# Mutations in a minibinder designed against Kineococcus FliW

A leucine near the C-terminus of the flagellar assembly factor FliW, from Kineococcus, marked one side of the site studied here. A 72-residue helical minibinder lay against it and the neighbouring strands and loops. All structures and effects on binding came from computational prediction, not laboratory measurement.

Target sequence: MTDLSVTTRAIEFVAPLMGFAEQTTFHLLPLDEEGTLSSLRAADGSGVRLVVVAPGRFFPDYAPRVDDEVVHALDLQDASEAVVLNVVNIGDDPATATVNLLAPIVVNQRTLRAAQVVLAGTELPLRAPLLVA

Starting binder: MPKEVLLRLKIALILAREAGYSPEKRLEAAAALYAMESSGEGRVTREQIREYAEEIKRDPELRRFVEEALRQ

Predicted starting complex, target first:
């Protein structure tokens, strides 16, 4: 199984991340041995970076649906190609960090194409507590 | 020590590092999380944080785990 955190290939966003209109190419760098947290760092030398979390250990019932437009845009040919990552907002206090569950990042691990998808019409939180129950 | 608590402490230490905290401040963040988990309270005092920081240091598994995370 190919782990996104060990690839040297750049991740290409098919549309800019919310808040970062000028950056579409990023590298994913693990922040821990298991790859639970990663840095998503712009490849353009601007210093833009985000912290992202793999949601499964913290949100086991989280199963975002990917609509047909996203499947097509990312060239997803099988569900197993999709990797879900969520942006972490550290804020003022790391103990109270939150996760954006409303707008996951979906990466095709085969093509390395990615998109941030707003799950409109759901009640998923924009700021879900990560560490504090 | 429950695995889910260790995971949360590890993540708190990593996030504190990414936010630019000193090693001491990273330990305080982990201690604050541990105190909130242990008390069931959503906020804790500075004295509680110190008490839980000392508890982390006294527990050999927690101490080793925190020390490894702080060396980064």
């Amino acid at each position: 199984m190919t782990d996104l955190s060990v690839t040297t290939r750049a991740i290409e966003f098919v549309a800019p991340l919310m808040g970062f209109a000028e950056q579409t190419t990023f590298h994913l760098l693990p922040l821990d041995e298991e790859g639970t947290l990663s840095s998503l760092r712009a490849a353009d030398g601007s210093g833009v970076r985000l912290v992202v979390v793999a949601p499964g250990r913290f949100f086991p019932d989280y199963a975002p649906r990917v609509d047909d437009e996203v499947v097509h845009a990312l060239d997803l040919q099988d569900a197993s190609e999709a990797v879900v990552l969520n942006v972490v907002n550290i804020g003022d206090d790391p103990a109270t960090a939150t996760v954006n569950l409303l707008a996951p990042i979906v990466v095709n691990q085969r093509t390395l194409r990615a998109a941030q998808v707003v799950l409109a019409g759901t009640e998923l939180p924009l700021r879900a507590p990560l560490l504090v129950a | 020590m429950p695995k889910e608590v260790l995971l949360r402490l590890k993540i708190a230490l990593i996030l504190a590092r990414e936010a630019g905290y000193s090693p001491e401040k990273r330990l305080e963040a982990a201690a604050a999380l541990y105190a909130m988990e242990s008390s069931g309270e959503g906020r804790v005092t500075r004295e509680q944080i110190r008490e839980y920081a000392e508890e982390i240091k006294r527990d050999p598994e927690l101490r080793r785990f925190v020390e490894e995370a702080l060396r980064q």

Each mutant was built on and compared with the current lead, initially the starting binder. All mutations were in the binder.

## R8L+L15W

Per the model, binding after R8L+L15W fell sharply. Binder R8 had rested on target L131, and binder L15 among target L37, V88 and I90. The mutant could not be placed reliably. Tryptophan may have been too bulky for that hydrophobic patch.

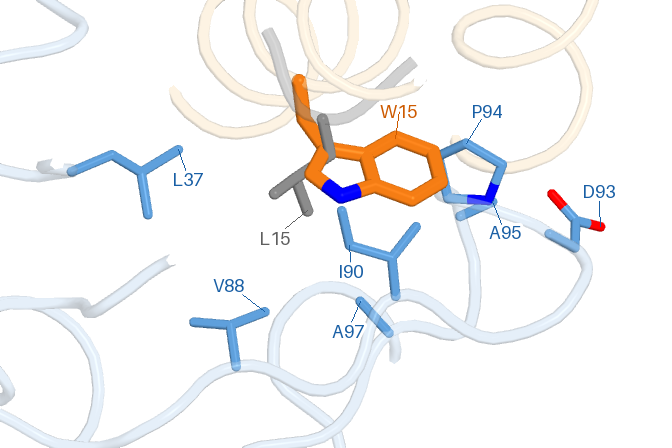
L15W overlaid on the earlier pose near target L37, V88 and I90, with the old side chain gray, the new one orange and target residues blue. These views use one predicted model apiece and draw its polar contacts as dashes; a bond that most other predictions lack is treated as absent in the text.

## L15A+E37V

With L15A+E37V, binding was expected to weaken greatly, and no dependable pose emerged. Alanine probably left the hydrophobic patch underfilled. Binder E37, on helix 2, had only grazed target L131.

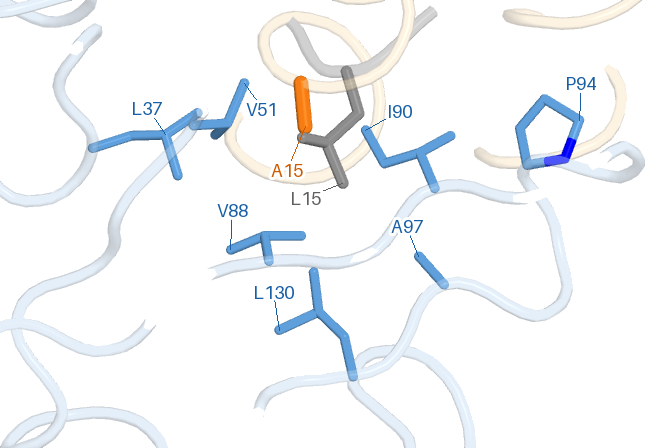
L15A near target L37, V88 and I90.

## R8Y+L15V

Scoring R8Y+L15V suggested much poorer binding, again with an uncertain pose. Valine kept position 15 hydrophobic but may have lacked leucine's reach, although the tyrosine at position 8 could also have contributed.

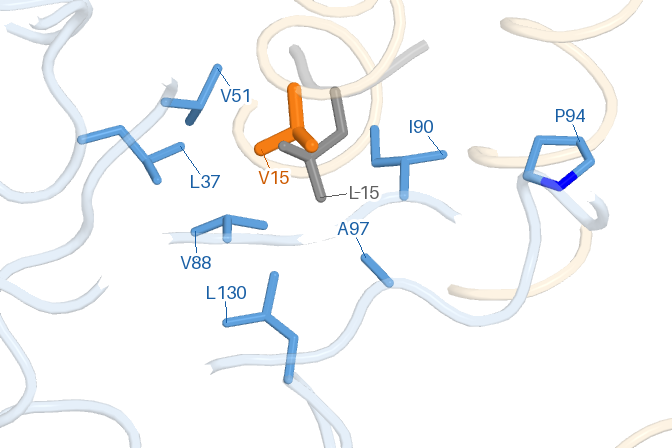
L15V near target L37, V88 and I90.

## L9A+A12Y+E37R+R71N

Modelled binding after L9A+A12Y+E37R+R71N declined, and the placement was unreliable. Binder L9 and R71 had made no lasting target contact, while A12 lay just within reach of target P94 and L131. Tyrosine may have crowded that gap.

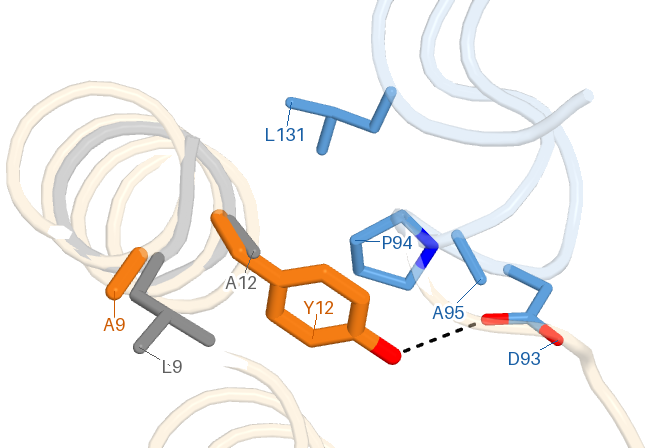
A12Y and L9A, with target P94, A95 and L131.

## Y21F+L33R

When Y21F+L33R was applied, predicted binding strengthened greatly, and this mutant became the current lead. Binder F21 kept contact with target P94 but gave up tyrosine's hydrogen bond to the D92 backbone. Binder R33 lay against target L131, as leucine had, and added hydrogen bonds to the backbones of A95 and L131. Binder R8 also reached target V132, and binder M36 reached target A95 and T96. Arginine plausibly helped by bridging two target loops, but neither mutation was tested alone.

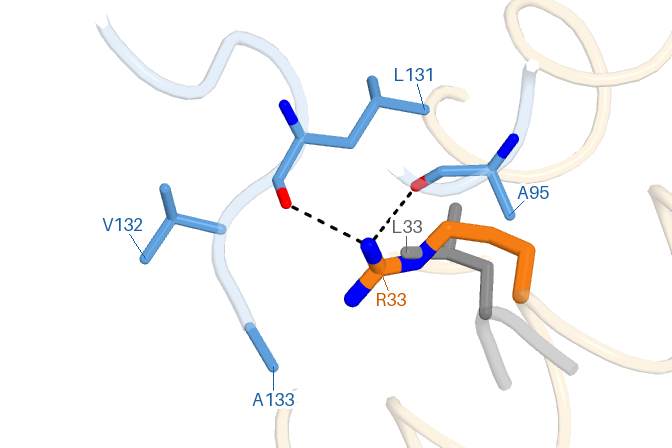
L33R beside target A95 and L131.

## R8Q+L15Q+A16D+A19R

Scoring R8Q+L15Q+A16D+A19R suggested far weaker binding, without a trustworthy pose. Polar or charged groups replaced binder L15, A16 and A19, which had faced target L37, V88, I90 and P94. Burying such groups against a nonpolar surface was probably costly.

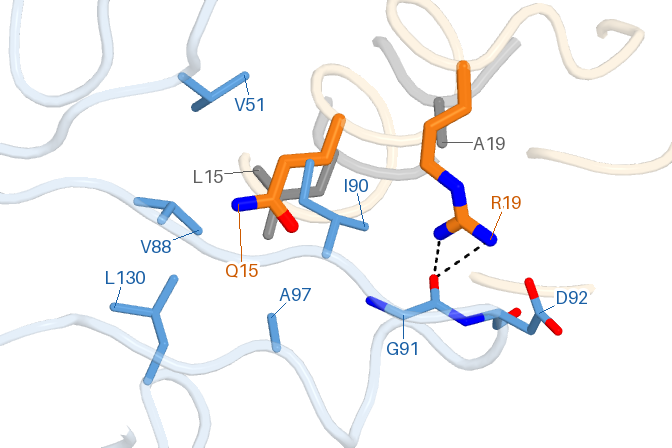
L15Q and A19R near target V88 and I90.

## L7I+E18N

Per the model, binding after L7I+E18N dropped steeply. Binder L7 had leaned on target R57 and F58, whereas isoleucine only brushed R57. Binder N18 kept contact with target L31 and a backbone hydrogen bond with R49, but lost V51 and the R49 salt bridge. Both ends of the helix 1 interface thus lost contacts.

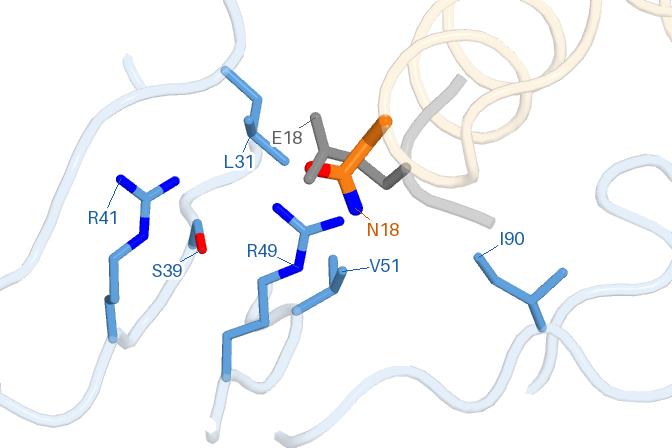
E18N beside target L31, R49 and V51.

## I11L+L15F

With I11L+L15F, binding was expected to weaken. Binder L11 retained isoleucine's partners, target L37, F58 and L131. Binder F15 kept leucine's and added target V51, P94, A97, L130 and L131. The contacts did not explain the decline, though a larger ring can touch more residues while fitting less well.

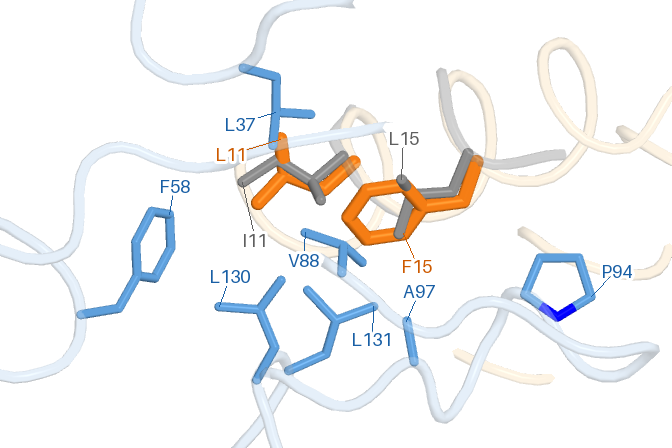
L15F and I11L among target L37, F58, V88 and L131.

## I11V+R17Y

Scoring I11V+R17Y suggested poorer binding. Binder V11 still met target L37, F58 and L131, while Y17 lost arginine's marginal contact with target L31. Binder E18 gained a salt bridge to target R41. The contacts offered no clear cause, although valine may have fitted more loosely.

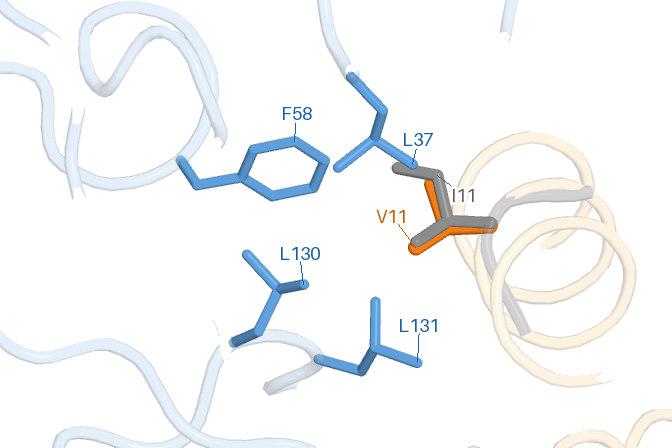
I11V beside target L37, F58 and L131.

## I11L+M36N+E37I+G42Y

Modelled binding after I11L+M36N+E37I+G42Y fell markedly. Binder L11 added contacts with target D32 and T36. On helix 2, N36 traded methionine's contacts with target A95 and T96 for a hydrogen bond to the A133 backbone, and I37 stayed against A133. Binder Y42 reached target V132, which binder R8 lost. The new contacts may not have compensated for those displaced.

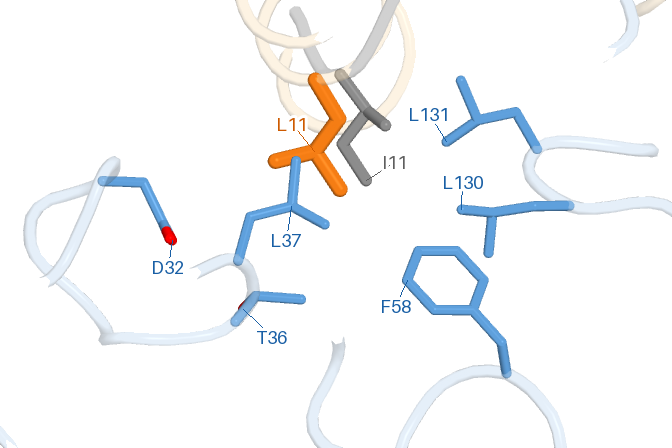
I11L among target D32, T36, L37, F58 and L131.

## L7F+L27F+G42A+L70I

When L7F+L27F+G42A+L70I was applied, predicted binding strengthened, and this mutant became the current lead. Binder F7 met target R57 and F58, as leucine had, and an aromatic ring can suit both arginine and phenylalanine neighbours. Binder A42 only skimmed target T96, while F27 and I70 made no consistent target contact. With the partners unchanged, the gain could not be assigned to one mutation.

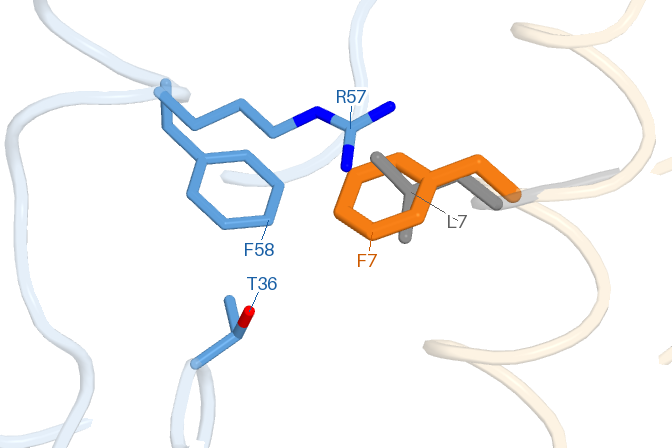
L7F beside target R57 and F58.

## A12F+A32I

Scoring A12F+A32I suggested much poorer binding. Binder F12 pressed against target P94, A95 and L131, which alanine had scarcely reached, and I32 lost a faint contact with A95. Binder L15 lost target V88, and E18 its backbone hydrogen bond with target R49, while F7 and I11 gained target T36. The ring may have wedged helix 1 out of position.

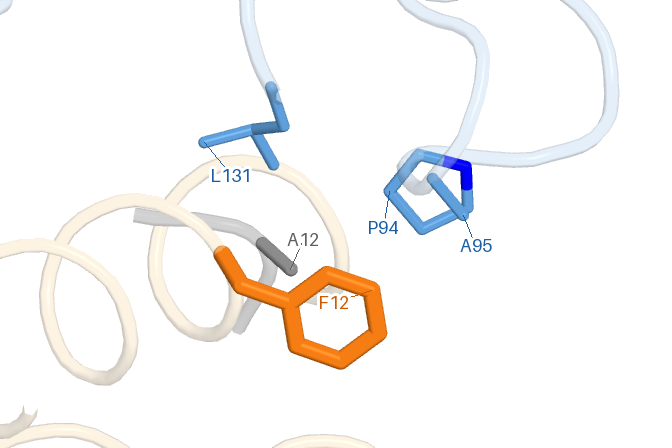
A12F against target P94, A95 and L131.

## E4A+I11K+I14V+R33K

Per the model, binding after E4A+I11K+I14V+R33K fell sharply. Binder A4 lost the salt bridge to target R57. Binder K11 formed salt bridges with target D32 and E34 but left L131, while V14 kept target L31 and L37. Binder K33 held target L131 but not A95. The new ion pairs apparently did not offset these losses.

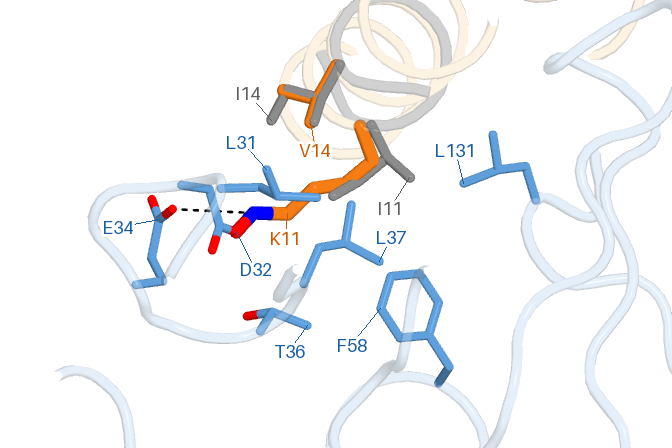
I11K and I14V near target L31, D32, E34 and L37.

## E4S+F7I+R8L+F21L

With E4S+F7I+R8L+F21L, binding was expected to weaken greatly. Binder S4 lost the salt bridge to target R57, and I7 lost target F58. Binder L8 exchanged target V132 for F58, and L21 stayed on target P94. Isoleucine at position 7 again missed F58, perhaps because of its shape.

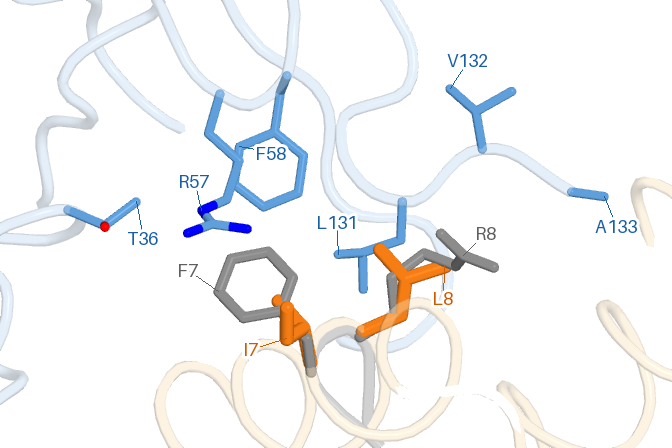
R8L and F7I near target R57, F58, L131 and V132.

## E4R+E18M+A32L+A42G

Scoring E4R+E18M+A32L+A42G suggested poorer binding. Binder R4 and M18 lost the salt bridges to target R57 and R49, respectively, although methionine kept glutamate's other contacts. Binder L32 settled against target A95 as M36 left it, and G42 had only marginal contact. Removing both acids from an arginine-flanked site was a plausible cause.

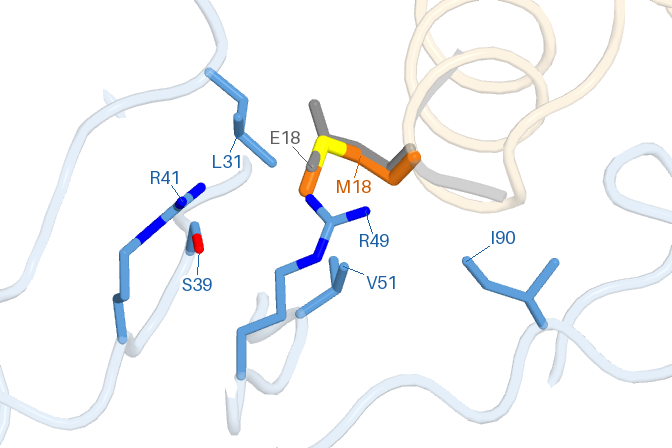
E18M beside target L31, R49 and V51.

## V5T+R33V

Modelled binding after V5T+R33V declined. Binder position 5 made no regular target contact before or after. Binder V33 touched target A95 but lost L131 and both of arginine's hydrogen bonds. Although binder R8 picked up a hydrogen bond to the target L131 backbone, the result was consistent with arginine mattering at position 33.

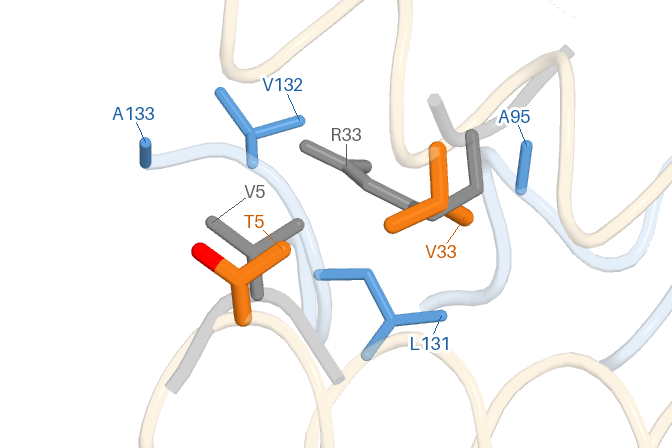
R33V and V5T, with target A95 and L131.

## L15Q+R17D

When L15Q+R17D was applied, predicted binding weakened greatly and the binder adopted a different pose. Binder Q15 left the original patch for target F20, L50 and V87, hydrogen bonding to target Q116 and the M18 backbone. Binder D17 had no persistent target contact. Losing the hydrophobic anchor may have allowed the move.

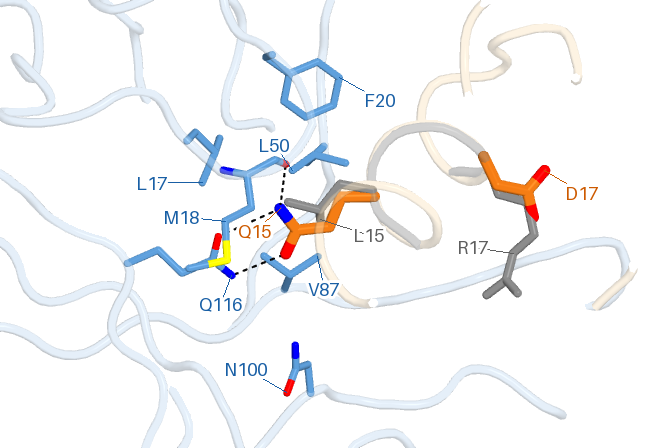
L15Q and R17D, with the old binder overlaid on the new pose near target M18, F20, L50, V87 and Q116.

## The resulting design

The best design carried L7F+Y21F+L27F+L33R+G42A+L70I. It was predicted to bind far better than the starting binder, with a confidently modelled interface.

Final binder: MPKEVLFRLKIALILAREAGFSPEKRFEAAAARYAMESSGEARVTREQIREYAEEIKRDPELRRFVEEAIRQ

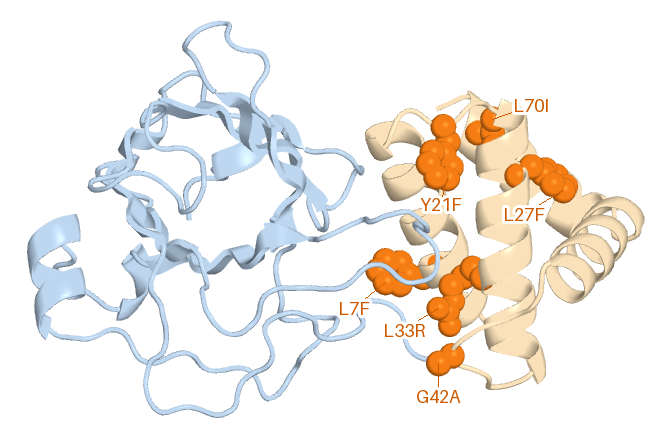
The final complex, with the target pale blue, the binder pale orange and side chains differing from the start as orange spheres.

## What the predictions favored

Most positions were mutated only in combination, so these preferences were inferences. Helix 1 carried the hydrophobic core of the interface: L15 against target L37, V88 and I90, I11 against target L37, F58 and L131, and I14 against target L31 and L37. The predictions favored phenylalanine at position 7 beside target R57 and F58, and glutamates at 4 and 18 to pair with target R57 and R49.

Along the target's loops, they favored binder R33 bonded to the A95 and L131 backbones, supported by binder R8, F21 and M36. They disfavored aromatic rings at position 12, isoleucine at 7, loss of either glutamate, and every tested replacement of I11 or L15. At those two positions, fit appeared to matter more than added contacts.